Q: What is the target?

A: It is an NlpC/P60 family protein from Nocardioides, possibly just one domain of it.

Q: Here is the target sequence: MTSSTTTTAPTTAPTTAPTTQAPASSTTSSTSSVTNVAHVISTKKAGAKAKKKKARKRGLPTRRRALLKARSRTGAPYVYGGNGPRAFDCSGLTRWAYAKVGKYLPRTSSAQAGAVKRIRSPKRGDLVFFHNRGRVYHVGLYAGKNRVFHASRPGKPVGQERIWTSSVFFGRA

And here is the starting minibinder, 65 residues long: DVEAFKEWMKENGLPFTLKTIKFLHQETYQSPEYKGMSEEQKKEANDFYAKMFKEVEEYEKQQQQ

Structure prediction before any mutation:
Amino acid sequence: MTSSTTTTAPTTAPTTAPTTQAPASSTTSSTSSVTNVAHVISTKKAGAKAKKKKARKRGLPTRRRALLKARSRTGAPYVYGGNGPRAFDCSGLTRWAYAKVGKYLPRTSSAQAGAVKRIRSPKRGDLVFFHNRGRVYHVGLYAGKNRVFHASRPGKPVGQERIWTSSVFFGRA
Amino acid sequence: DVEAFKEWMKENGLPFTLKTIKFLHQETYQSPEYKGMSEEQKKEANDFYAKMFKEVEEYEKQQQQ
């Protein structure tokens, strides 16, 4: 008898919302070879060094770009189980925003708290975790000046508000 | 906003029926997120669903005409 007591990990994101069955666009364009020819033909006399501007996307940190993506959803309704792009719950918004900038987050707020680096001094775009005696129940994006940008609750559109409790901690994705 | 919520339901193949709204309400009520809300926040959430129930009941009556 081995005494390997595997701590039962938090088992699942809430899979309860019927919203998780939204059809994903599963079609990857398979016409890349034809597209390459068309791109060659397009008259790119502006193709000198003008294309180097794309490399500048490294100017903003990932967290700041995630916050900008989240802000683009201002006014979206809160729906438990919502994953975007048009409705969100708290961890659905943070996950969606970070996915848009190439970072994976788990589905639930508590799983996100375990998947990011705990930090003491948050910067804009870092994650804000709300808890009761260590049990995480809510998450948003730090918006600066003790504010959170989040999908908070039914009837309150995605937006910004002051952090209303000291029972928070921060994480960096 | 009730209208944005209804649009989201349509996009996800969820019919605007009392059964579906009850299911969504129940899932919300049981979530850790709702349980962690303050009483004021819970009241706001409950008021929203009360409005949703009124709307879906009215819609279903119209469908019986």

Where does it sit?

A: Mostly on target loops, around P77 to Y80, R86 and R153 to G155, and also against helix residue C90 and strand residue H138. Every structure and binding outcome here is computed, not measured.

Q: Each step mutates the best design so far, the baseline. Mutated residues are the binder's, and their contacts are the target's.

Start with D1E, L14F, E33A and F48L. D1 grazes P77, and L14 has no lasting contact. E33 in helix 3 hydrogen-bonds to Y78 and H138, while F48 in helix 4 rests on P154 and G155. Is predicted binding increased, decreased or unchanged?

A: Greatly decreased, with no reliable pose. Alanine cannot make those side-chain hydrogen bonds, but any of the four mutations could contribute.

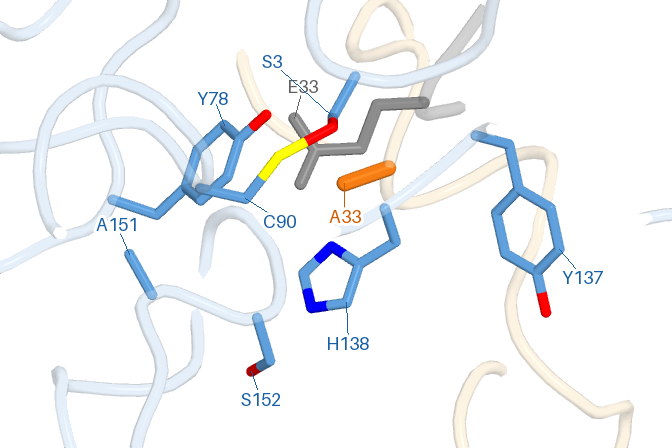
E33A near target Y78, C90 and H138, with the old side chain gray, the new one orange and target residues blue. Throughout, dashed lines are the polar contacts of just the one model drawn; the discussion ignores those that don't recur across predictions.

Q: Judge D1S with E27Q, where helix 2's E27 lies against Y80. Does predicted binding drop?

A: No, it climbs, and this becomes the baseline. The pose shifts, S1 leaves P77, and Q27 stays on Y80. Shedding negative charge may help, though neither mutation is isolated.

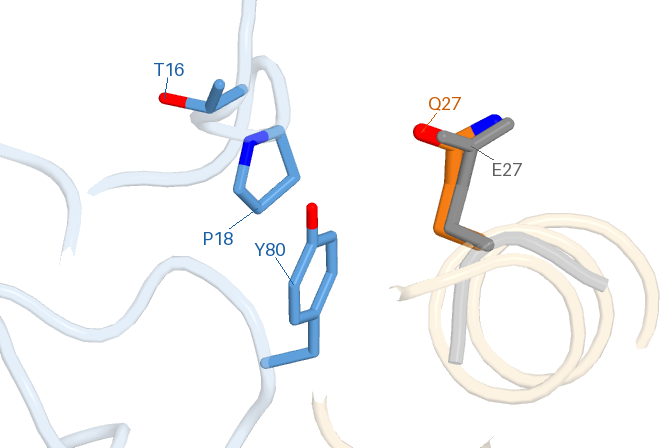
E27Q beside target Y80, T16 and P18.

Q: Loop residue S38 has no lasting contact. With S38T, should we expect improvement?

A: Yes, improvement is expected, and T38 is kept. In a shifted pose it brushes W164, so its extra methyl group may offer that ring a little nonpolar surface.

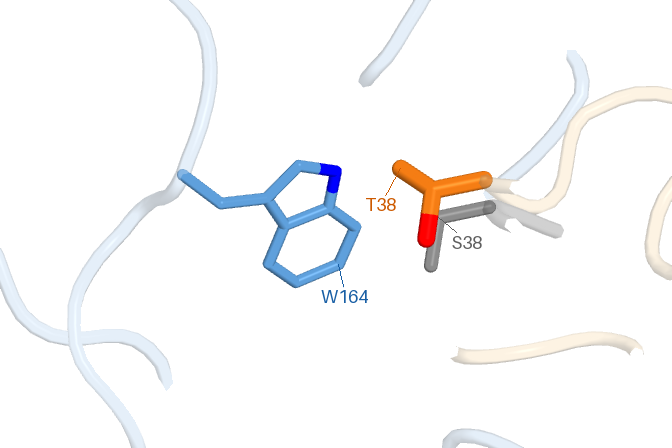
S38T beside target W164.

Q: Would F23I, Q30H, M37E and F48L make a stronger or weaker candidate? F23 and Q30 lack steady contacts, loop residue M37 leans on R153, and F48 covers P154 and G155.

A: Far weaker, it seems, with no dependable predicted pose. Lost nonpolar packing at 37 or 48 could explain it.

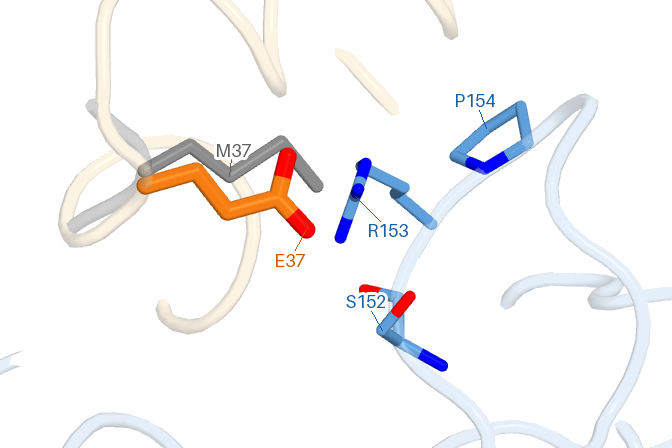
M37E laid onto the earlier pose, near target S152, R153 and P154.

Q: Classify T38G, E44D, F48Y and Y49K. T38 brushes W164, helix 4's E44 forms a salt bridge with R153, and both aromatics meet P154.

A: Predicted binding is sharply decreased, and placement is uncertain. Shorter aspartate may miss the arginine, while lysine removes a ring from the proline.

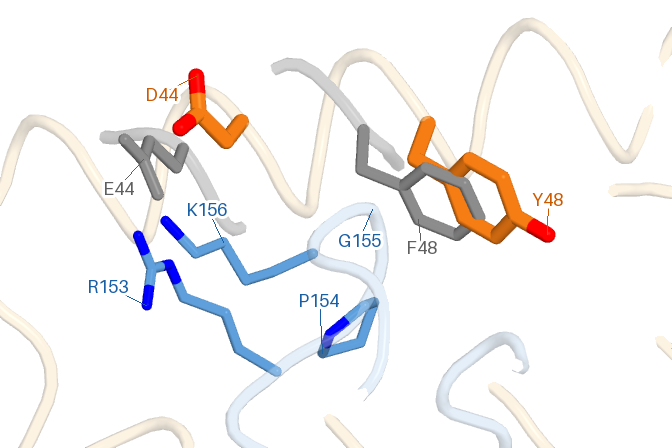
F48Y and E44D near target R153, P154 and G155.

Q: Does binding drop with F5W, P15F, E33W and Q41V? Helix 1's F5 touches V79, P15 has no steady partner, E33 bonds to Y78, and helix 4's Q41 meets R153 and W164.

A: Yes, it is predicted to drop steeply, without a credible pose. The tryptophans may be too bulky for these spots.

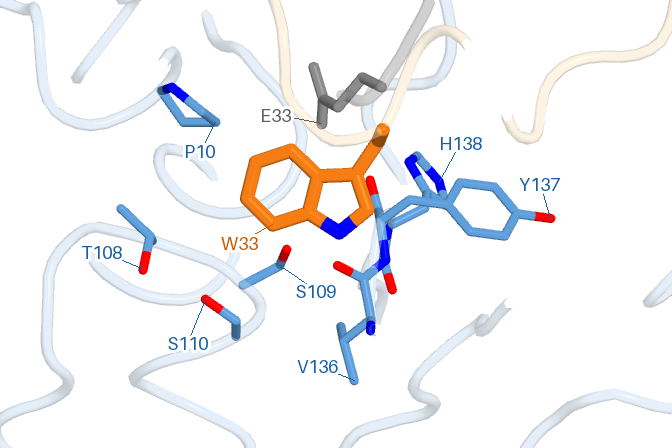
E33W laid onto the earlier pose, near target Y137 and H138.

Q: Should F23L alone improve things? F23, in helix 2, makes no steady contact.

A: No, expect no meaningful change, so the baseline stays. The pose shifts, but leucine finds no partner either, which probably explains the indifference.

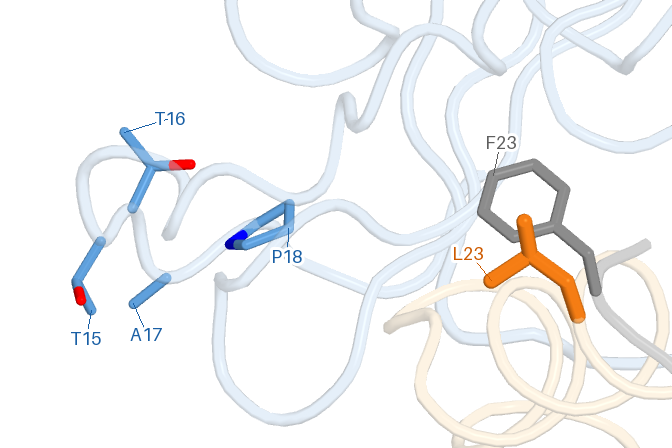
F23L near target T15, T16, A17 and P18.

Q: Is V2M, I21L, F23V and E33N a stronger or weaker combination? Only E33 has steady contacts: it bonds to Y78 and presses against Y78 and C90, close to negatively charged D89.

A: Stronger, by prediction, and all four carry forward. With the pose shifted, N33 hydrogen-bonds to both Y78 and H138, and V23 grazes P10. A neutral amide plausibly keeps polar bonding without repelling D89, though the other mutations may share the credit.

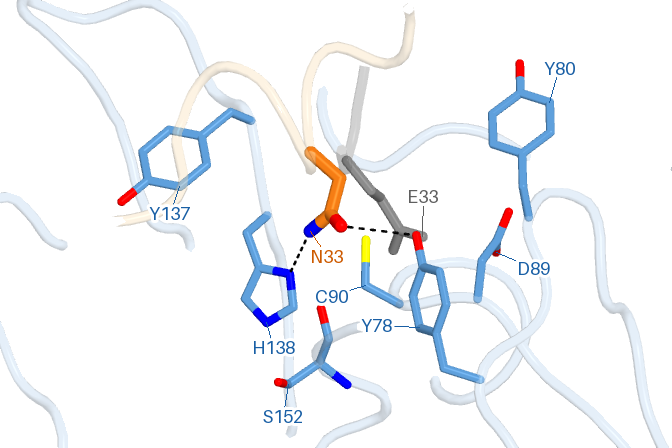
E33N among target Y78, D89, C90 and H138.

Q: How would you classify S1W, E11W, S31V and T38F? S1 now grazes P157, helix 1's E11 forms a salt bridge with R86, loop residue S31 meets Y80, and T38 brushes W164.

A: Computed binding is greatly decreased, and no pose is trustworthy. Losing the salt bridge is one possible cause, and added bulk another.

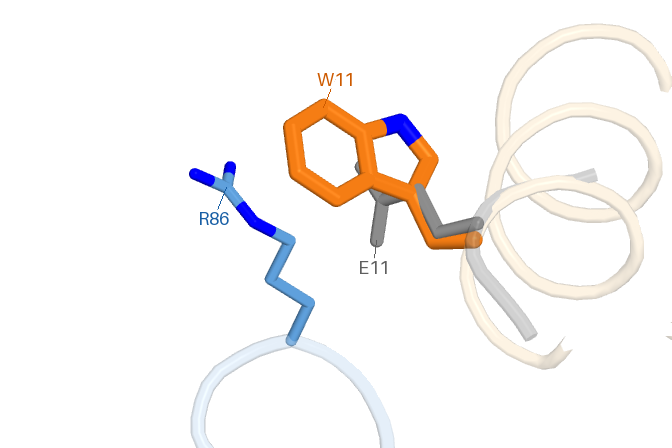
E11W laid onto the earlier pose, beside target R86.

Q: Judge W8F, E11K, N33E and Q41E. Helix 1's W8 lies on V79 and A87, E11 pairs with R86, N33 bonds to Y78 and H138, and Q41 meets R153 and W164. Does binding drop?

A: Yes, heavily in the prediction, and the binder sits differently. F8 moves to the region around P77, K11 loses R86, and E33 loses H138, although E41 gains a salt bridge with R153. Repulsion between lysine and the target's R86 may help displace helix 1.

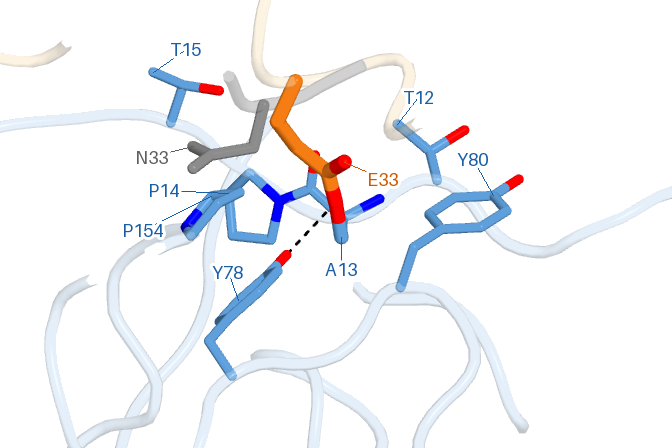
N33E near target Y78, Y80 and P154, with the old binder laid onto the new pose.

Q: If we introduce N12M, L14E, G36R and F48L, should the binder improve? N12 has no steady partner, L14 skims A9 and P10, helix 3's G36 skims Y137, and F48 covers P154 and G155.

A: No, expect a large decline, with no reliable pose. Arginine may crowd the space glycine occupies, and leucine may cover the proline poorly.

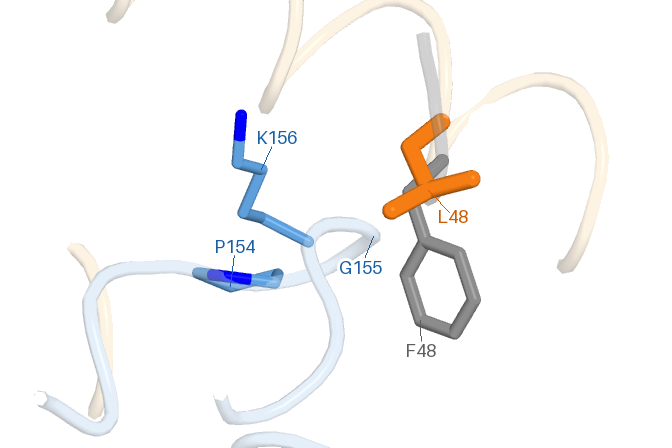
F48L laid onto the earlier pose, near target P154, G155 and K156.

Q: Would A4L, E7A, Y29T and M52I be stronger or weaker? Only A4, in helix 1, has a steady contact, with P77.

A: Stronger, the prediction suggests, making this the baseline. The pose shifts, L4 sits on P77, A7 just reaches R86, and T29 and I52 find no partners. Leucine may cover the proline more fully, but its effect is not isolated.

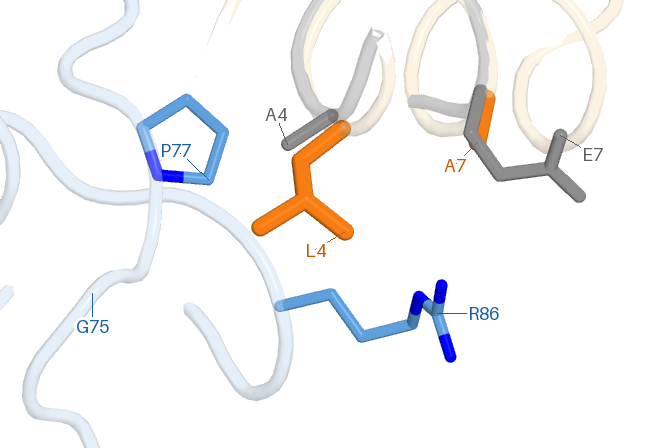
A4L and E7A near target G75, P77 and R86, with the old binder laid onto the new pose.

Q: Classify F5Y, L14F, N33R and F48W. F5 touches V79, L14 now lacks steady contact, N33 bonds to Y78 and H138, and F48 covers P154 and G155.

A: Predicted binding is decreased. In a shifted pose, Y5 touches P77 and V79, F14 stays unengaged, and W48 retains both partners. R33 bonds to H138 and S152 but loses Y78, and its positive charge near the target's R153 may be the cost.

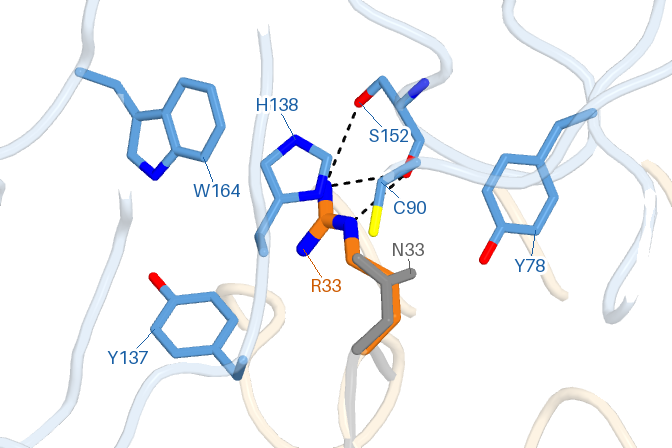
N33R among target Y78, H138 and S152.

Q: Does binding drop with V23M, G36W, M37V and Q41E? V23 now has no steady partner, G36 makes a backbone hydrogen bond with Y137, M37 meets R153, and Q41 meets R153 and W164.

A: Yes, a severe drop is predicted, leaving the pose unresolved. Tryptophan may disturb the close backbone approach that glycine allows, and packing around R153 may also suffer.

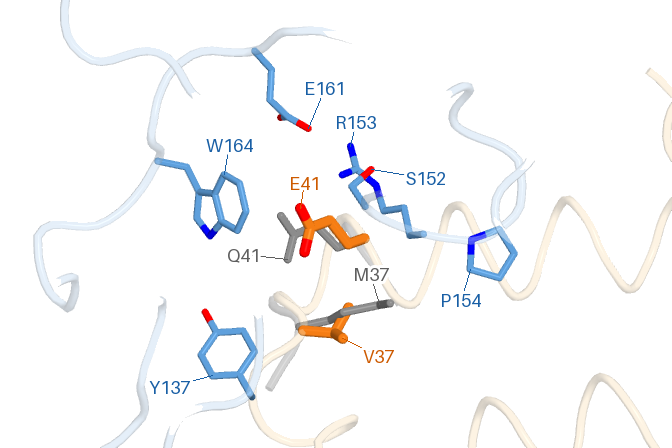
Q41E and M37V laid onto the earlier pose, near target Y137, R153 and W164.

Q: Should we expect improvement from F48L alone, replacing the ring on P154 and G155?

A: No, expect a large decline and no dependable pose. Aromatic faces stack well on proline, which branched leucine probably cannot mimic. This mutation might suffice to explain the earlier losses that include it.

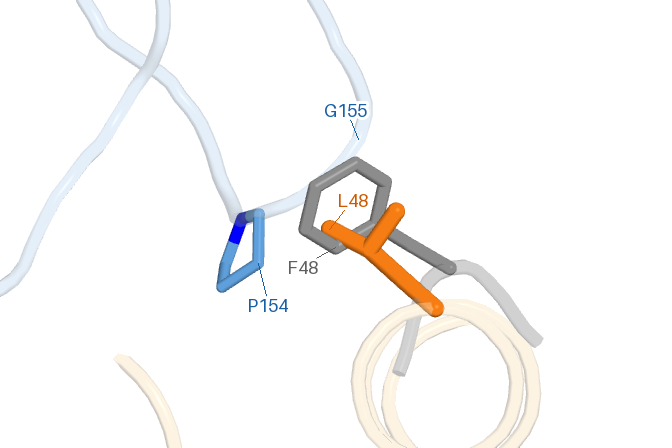
F48L beside target P154 and G155.

Q: And is F48A, at that same contact, stronger or weaker?

A: Much weaker, as modelled. The pose shifts, and A48 touches P154 but loses G155. The binder's W8 gains the target's G82, apparently too little to replace the ring's broad surface.

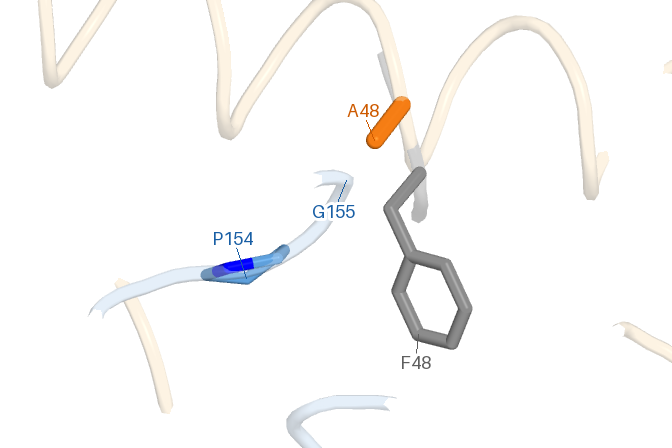
F48A beside target P154 and G155.

Q: Classify S1D, N33E, Q41E and D47A. S1 skims G75 and P77, N33 bonds to Y78 and H138, Q41 meets R153 and W164, and D47 has no steady partner.

A: Predicted binding is greatly decreased, with no settled pose. Restoring negative charge near the target's D89 may contribute, but there are no contacts to confirm it.

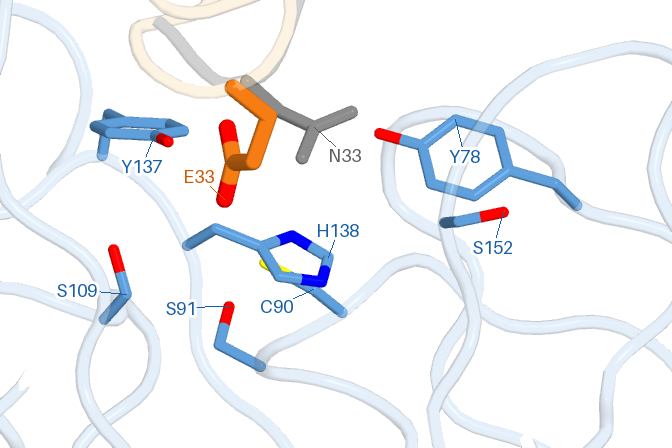
N33E among target Y78, C90 and H138.

Q: Judge S31L, N33W, Q41Y and A45I. S31 lies on Y80 and helix 4's A45 on P154, while N33 and Q41 have the partners just named. Does binding drop?

A: Yes, it is predicted to fall steeply, with no convincing pose. Every replacement is larger, so crowding seems likely.

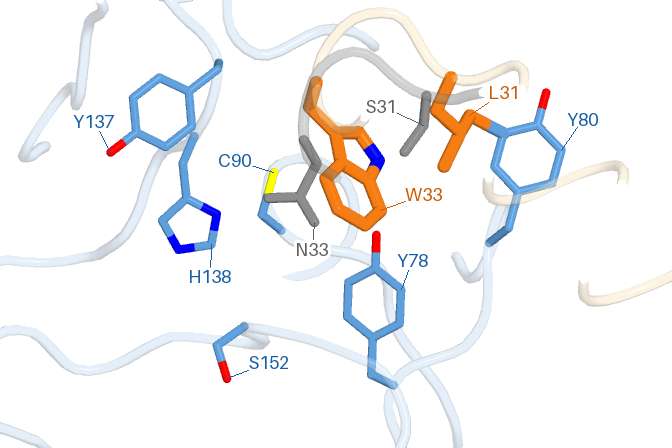
N33W and S31L near target Y78, Y80 and H138.

Q: Which design is best overall?

A: The one carrying D1S, V2M, A4L, E7A, I21L, F23V, E27Q, Y29T, E33N, S38T and M52I. It is predicted to bind far better than the start, with a confidently modelled interface.

Its sequence is: SMELFKAWMKENGLPFTLKTLKVLHQQTTQSPNYKGMTEEQKKEANDFYAKIFKEVEEYEKQQQQ

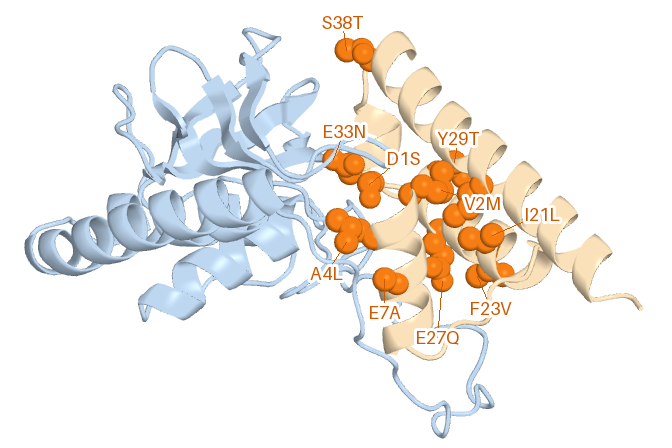
The final complex, with the target pale blue, the binder pale orange and side chains that differ from the start as orange spheres.

Q: What does this target want from a binder?

A: Most clearly, the predictions favor an aromatic ring at binder position 48, where phenylalanine covers the target's P154 and G155. Binder T28, A45 and Y49 also surround that proline. In helix 1, nonpolar L4, F5 and W8 cover the target's P77, V79 and A87. The binder's acidic E11 and E44 pair with target R86 and R153, and binder M37 and Q41 also lie against R153.

The predictions further favor neutral polar side chains: N33 bonding to target Y78 and H138, Q27 and S31 against target Y80, and threonine at 38. Binder G36 makes a backbone bond with target Y137.

They disfavor leucine or alanine at 48. Less certainly, since these mutations come in groups, they disfavor charge or bulk at 33, large residues at 36, glutamate at 41 and disrupting either salt bridge.